# Mutating a minibinder against Jumonji domain containing 8

The target, Jumonji domain containing 8: RSRAACPGGPWRKAGHTLRGGPLGWTWTLSPPVLWDRMVRLSTANTYSYQKVDLPFQEYVEQLLHPQDPTSLGNDTLYFFGDNNFTEWASLFRHYSPPPFGLPGTAPAYSFGIAGAGSGVPFHWHGPGYSEVIYGRKRWFLYPPEKTPEFHPNKTTLAWLRDTYPALPPSARPLECTIRAGEVLYFPDRWWHATLNLDTSVFISTFLG

The starting minibinder: MKKNYQVEVEVPAEDEDKAIEKLMEKVEEVAREKGLGDNYEVFINDEPERFFPLKEGKKPRVLYQAIIQEKEK

A model of the two together, with the target as the first chain:
């Protein structure tokens, strides 16, 4: 019974349903004009990233492998956030963000696609929404006053192996898994870490 | 148990080359605020967040973050 609640909880956009497998989604979201684009990938979303520039087609077709759990995400390439609206307009044309805004904000999108076992280590920033378009993503969250126990150079998988099992109940995060068509709200300054449970396609809207 | 504190700076993309210096100034400010002396390490996140605003007239911004990790005595 001990499922941790997400802040604001996951919710579905009304009347919106996404269909297709991972390849169908990559084709829909990545029309031929985008396949040749060089994209910047991170080897892991840790505080010691290395970056790799590759054609987007090569990443999508060859490098979205399920992550080997024994490597704990250290070598898994991850694409998120290096996609401005003008250059990726054909993709964002098909996206309807959640119907909220914050007064005085200038919202921004980030698109990502990443293999199972990849994720983002704990950090915080301004508020926003993250929607999974395809796949499943697990979130681990702490309110601003509860700094998580983690090492900055460890992946989320390494944290799950090495730190998470020993956390006392009072130090455990809120946890939430979101799947296709579900959106998670992250409040201002809330710590969060993520883990893709499947190859996932996701879009985040940053409010501010 | 080691404590982690996050610091960050957000700059216009045209000023990205100044971000690390500003970030380290913030690190020193927070370390002083928390009473750490020199008993800490800094881990800089080299993957900055990039914000490409949807509204016309708004320029891209870049967010650099770091973790201050308190050393145990």

All structures and binding effects described here come from computation, and none is an experimental finding.

## The patches around target H151 and F85

Round 1 tries N4V+F43Y+N45R on the starting design, our initial working design. Binder N4 hydrogen-bonds to the backbone of target F150, F43 lies against target Y47, H151, P152 and N153, and N45 rests on target Y47. Once assessed, the variant is predicted to perform much like the working design and is not kept. Y43 retains the same neighbours and R45 adds a hydrogen bond to target H123, but V4 loses the bond to F150, so gain and loss may cancel.

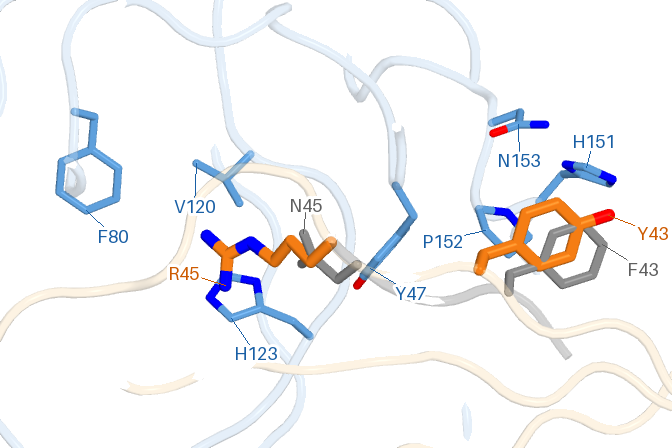
F43Y and N45R near target Y47, H123 and H151–N153, with old side chains in gray, new ones in orange and target residues in blue. Only one of the repeated predictions is pictured each time, with dashes for its possible hydrogen bonds; the text counts only contacts that most of the models share.

Round 2 tests D38G+F52L+Q69R. Binder D38 has no lasting contact, F52 lies on target N83 and N84, and Q69 grazes target F150–P152. Put simply, the binder is predicted to stick about as before, so the working design stands. G38 stays out of the interface. L52 meets target F85 and F92 and pairs backbones with Y109, while R69 bonds to the F150 backbone. New contacts evidently need not add up to a predicted gain.

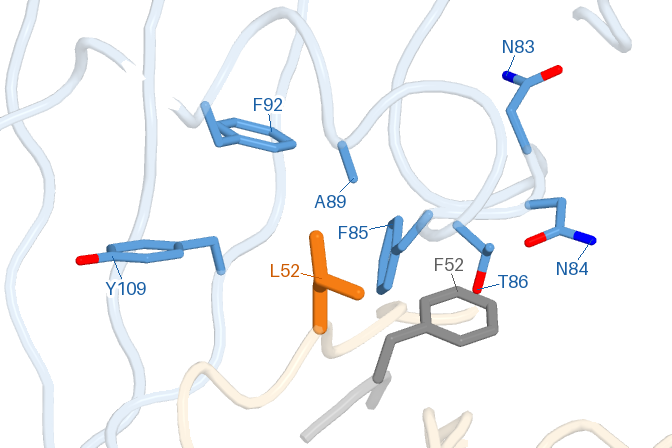
F52L beside target N83, N84, F85, F92 and Y109.

## Strand 1 along target W124 and F150

Round 3 introduces Q6E+E8Y. Binder Q6 nestles among target H123, W124 and W191 and bonds to the W124 backbone, while E8 leans on W124. Grafting the pair onto the working design loosens its predicted grip, and both are dropped. E6 keeps the same contacts and Y8 also reaches target H125, so contacts do not explain the decline. One possibility is that a charge among these rings costs more to strip of water than a neutral amide does.

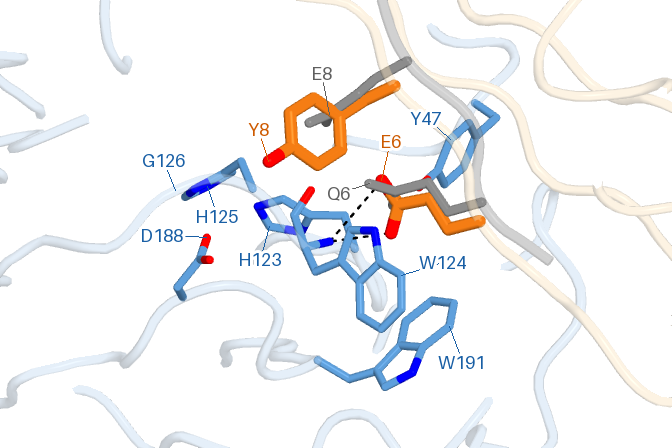
Q6E and E8Y with target H123, W124, H125 and W191.

Round 4 combines M1H+Q6Y. Binder M1 only brushes target E149, and Q6 occupies the site just described. These mutations may render the binder far less potent, according to the prediction, and are discarded. No reliable bound arrangement emerges, leaving no contacts to inspect. Tyrosine could be too bulky for a site that suits glutamine, though its effect cannot be separated from that of M1H.

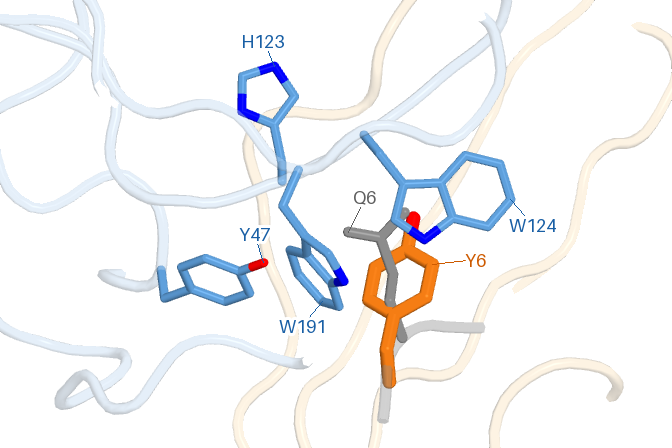
Q6Y with target Y47, H123, W124 and W191.

In round 5 the mutations are M1F+N4Q+K58E. Besides M1 near target E149 and N4 on target F150, they involve binder K58, which lies against target A106. This variant's computed binding is stronger, and it becomes the working design. F1 settles against E149, Q4 preserves the hydrogen bond to the F150 backbone, and E58 draws back from A106. The added packing at the terminus may help, but no single mutation can take the credit.

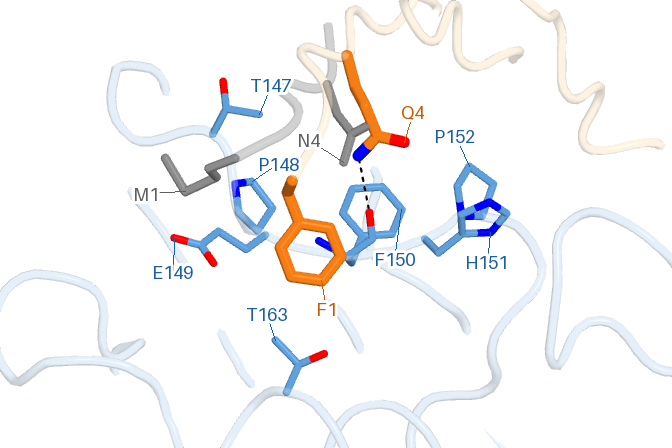
N4Q and M1F beside target E149 and F150.

## Strand 3 and its flanks, near target Y109 and F206

Round 6 makes E49D+F52N. Binder E49 skims target S110, H123, H125 and F206, while F52 now covers target N83–F85 and pairs backbones with Y109. The prediction flags this variant as probably looser, and it is set aside. The shorter D49 has no persistent contact. N52 still bonds to the Y109 backbone but gives up the side-chain packing, suggesting that a small polar group cannot replace a hydrophobic one beside F85.

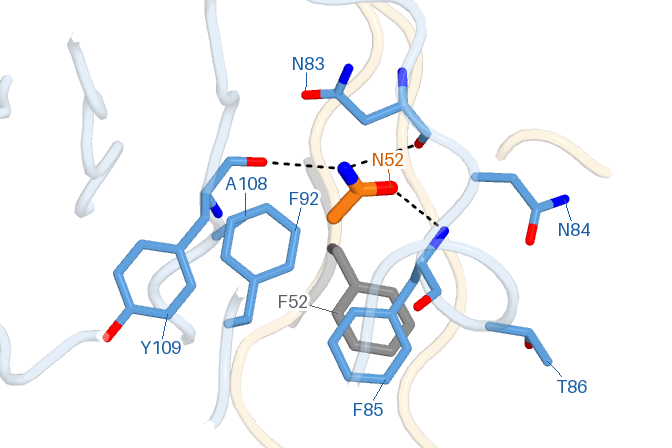
F52N with target N83, N84, F85 and Y109.

Round 7 tries N45E+F51V, where binder N45 rests on target Y47 and F51 on target F206. On assessment, the variant falls far short of the working design in predicted binding and is dropped. E45 hardly reaches Y47, and V51 leaves F206, merely grazing target A108. Binder E47 also loses a hydrogen bond to target S42. Valine is hydrophobic but probably too short to reach the F206 ring.

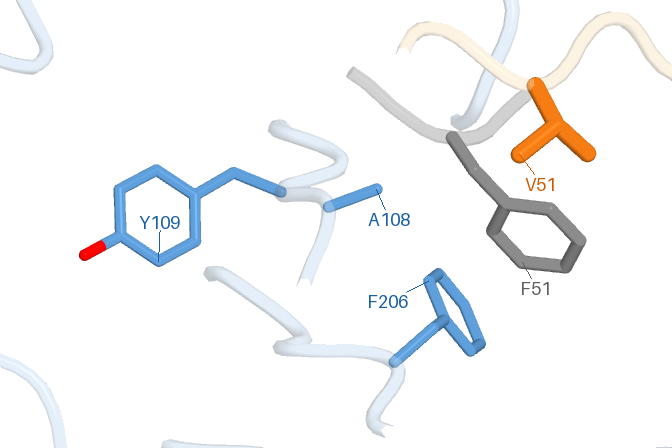
F51V with target A108, Y109 and F206.

Round 8 tests F1Q+F43Y+F51L. Binder F1 touches target E149, F43 covers target H151–N153, and F51 meets target F206. In plain terms, the binder is predicted to stick more tightly, and all three mutations enter the working design. Q1 leaves the interface, so the E149 contact appears dispensable. Y43 keeps its neighbours, and L51 still reaches F206. Elsewhere, binder A13 meets target F85 and E49 bonds to target S110. Leucine may let the strand seat better, but this is only an inference. F43Y also appeared in the neutral round 1, so its own contribution is unclear.

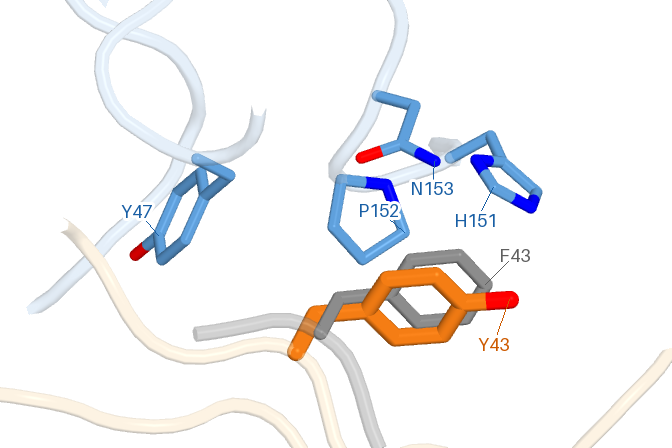
F43Y with target Y47, H151, P152 and N153.

Round 9 introduces L54R+R61E+V62A. Binder L54 lies along target P107–Y109 and pairs backbones with P107, while R61 and V62 lightly touch the area around target F85. Grafted onto the working design, these mutations greatly weaken its modelled grip and are not retained. R54 bonds to Y109 but forfeits the P107 pairing, and E61 and A62 lose contact. Binder A13 and R50 also stop packing on F85. A long, charged side chain at 54 may pull the loop away from its backbone partner.

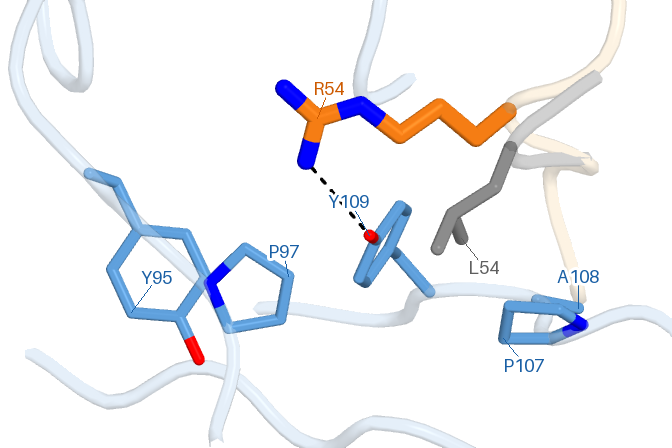
L54R with target P107, A108 and Y109.

## Contacts around target N83, Y47 and P107

Round 10 combines E16N+Y43K+D46V. Binder E16 hydrogen-bonds to target N83, Y43 covers target H151–N153, and the D46 backbone bonds to target T46 and K51. The combination may leave the binder far less potent in the prediction, so it is discarded. The model cannot place this variant with confidence. Disturbing several anchors at once is a plausible cause, but their shares are unknown.

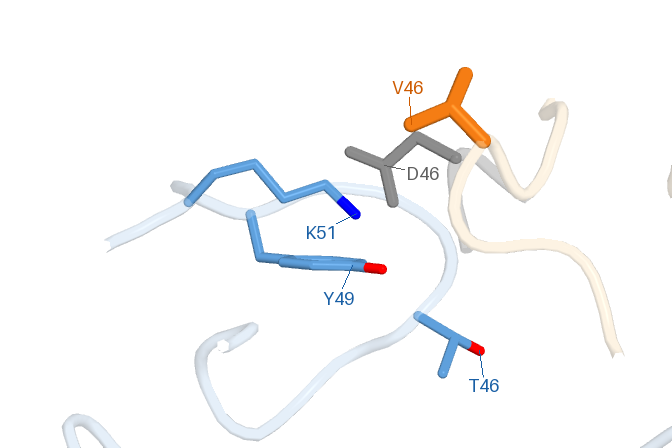
D46V, laid onto the working design's pose, with target T46, Y49 and K51.

Round 11 makes F52L+I67Q. Binder F52 now sits in a pocket of target F85, W88, A89, F92, Y109 and F111, and I67 touches target Y47, F150, P152 and W191. Here the variant's computed binding is weaker than the working design's, and it is not kept. L52 retains the Y109 pairing but loses most of the pocket. Q67 keeps its neighbours and bonds to Y47, yet puts a polar group among hydrophobic rings. F52L was part of the neutral round 2, when F52 was not in this pocket, so its cost may depend on how deeply the ring sits.

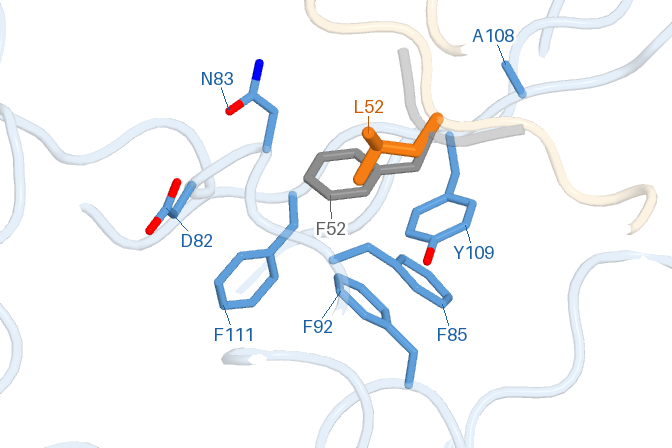
F52L with target N83, F85, F92, Y109 and F111.

Round 12 tries L54A+Q65N. Binder L54 lies along target P107–Y109, and Q65 touches target H123 and bonds to the W124 backbone. The prediction marks the pair as probably tighter, and both join the working design. A54 keeps the P107 backbone pairing and still touches Y109. N65 switches to target Y47, with a hydrogen bond, and binder Q6 regains packing on target W191. Taken with round 9, this suggests that backbone pairing matters more than bulk at 54, although Q65N could account for the gain.

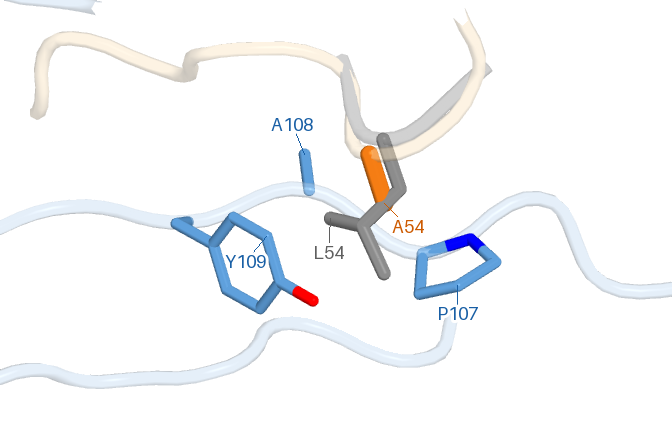
L54A with target P107, A108 and Y109.

## Strand 2 against target H151–N153

Round 13 tests A13Q+Y43P+L51Y. Binder A13 rests on target F85 and L51 on target F206, while Y43 covers target Y47 and H151–N153 and now hydrogen-bonds to H151. When assessed, this variant is predicted to do far worse than the working design and is dropped. Q13 only grazes F85. P43 loses H151 and N153, and proline, lacking a backbone NH, may disrupt the strand. Y51 still reaches F206 and adds target A108, but its hydroxyl may fit poorly, and binder E49 loses its bond to target S110.

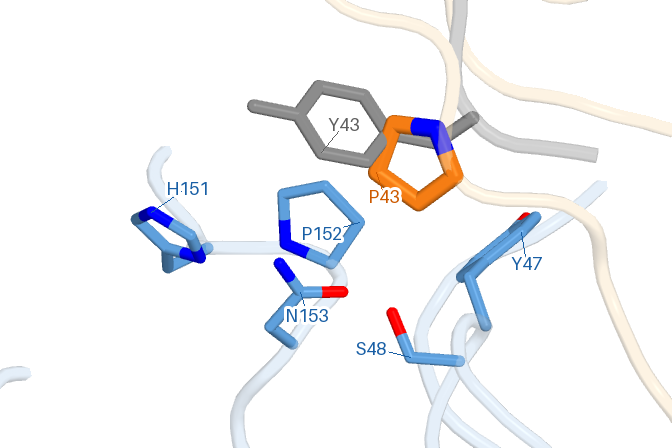
Y43P with target Y47, H151, P152 and N153.

Round 14 introduces Y43S+D46V+E47D. Alongside Y43, these involve binder D46, which touches target Y49, and binder E47, which bonds to target S42, lies on Y49 and F80 and forms a salt bridge with K51. Simply put, the binder is expected to stick less tightly, so the working design stands. S43 keeps only target P152, while V46 still touches Y49. D47 retains the S42 bond but loses the salt bridge and sits near the like-charged target D82. Glutamate's extra length probably places the charge better.

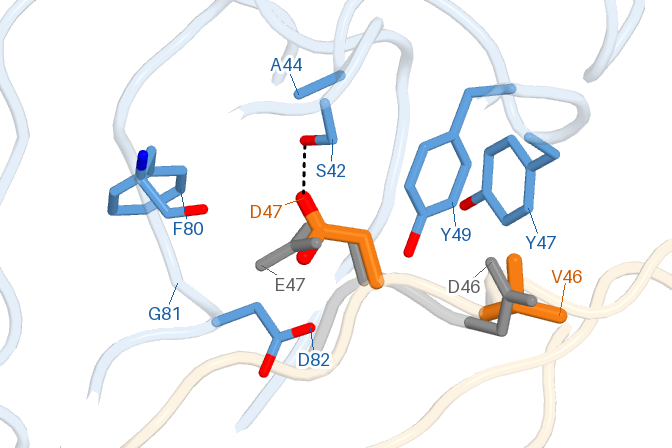
E47D and D46V with target S42, Y49, F80 and D82.

Round 15 combines Y43N+P53A+A66M. Binder Y43 spans its usual patch, P53 brushes target P107 and A108, and A66 brushes target Y47. Adding these to the working design loosens its predicted hold, and they are left out. N43 touches target P152 and bonds to N153 but loses Y47 and H151. A53 remains peripheral and M66 makes no stable contact. The likely cost is again the missing ring at 43.

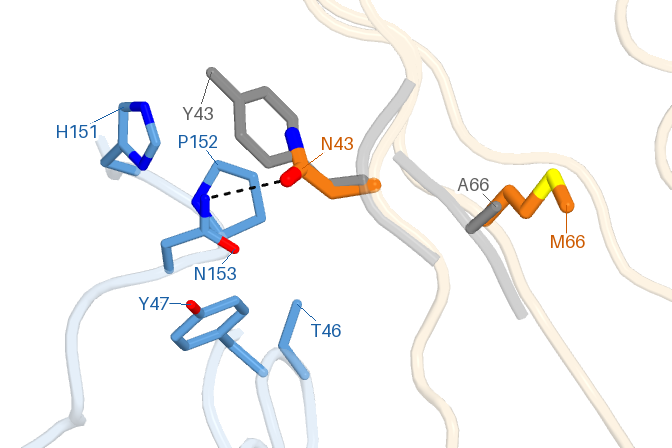
Y43N and A66M with target Y47 and H151–N153.

## The interface as a whole

The best design is the one from round 12, carrying M1Q+N4Q+F43Y+F51L+L54A+K58E+Q65N. It has a confidently modelled interface and is predicted to bind far better than the start.

Its sequence: QKKQYQVEVEVPAEDEDKAIEKLMEKVEEVAREKGLGDNYEVYINDEPERLFPAKEGEKPRVLYNAIIQEKEK

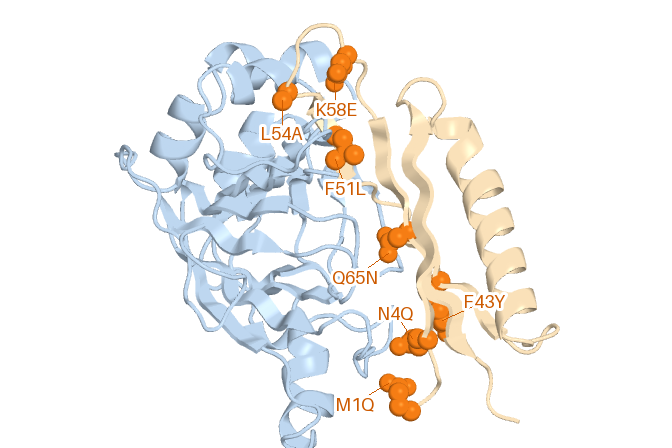
The final complex, with the target in pale blue, the binder in pale orange and side chains that differ from the start as orange spheres.

Because every round changes several residues, preferences at single positions remain inferences. The predictions favor an aromatic ring at binder 43 across target Y47 and H151–N153, and phenylalanine at 52 in the pocket around target F85 and F92. They favor leucine at 51 against target F206 and isoleucine at 67 among target Y47, F150, P152 and W191. Alanine suffices at 54, where the backbone pairs with target P107.

Among polar contacts, they favor neutral amides at binder 4, 6 and 65, bonding to target F150, W124 and Y47 respectively. Glutamates at binder 16, 47 and 49 reach target N83, K51 and S110, and binder R50 lies along target F80–F85.

The predictions disfavor variants with charge or bulk at binder 6, loss of the ring at 43, shortened acids at 47 or 49, valine or tyrosine at 51, polar residues at 52 or 67, and arginine at 54.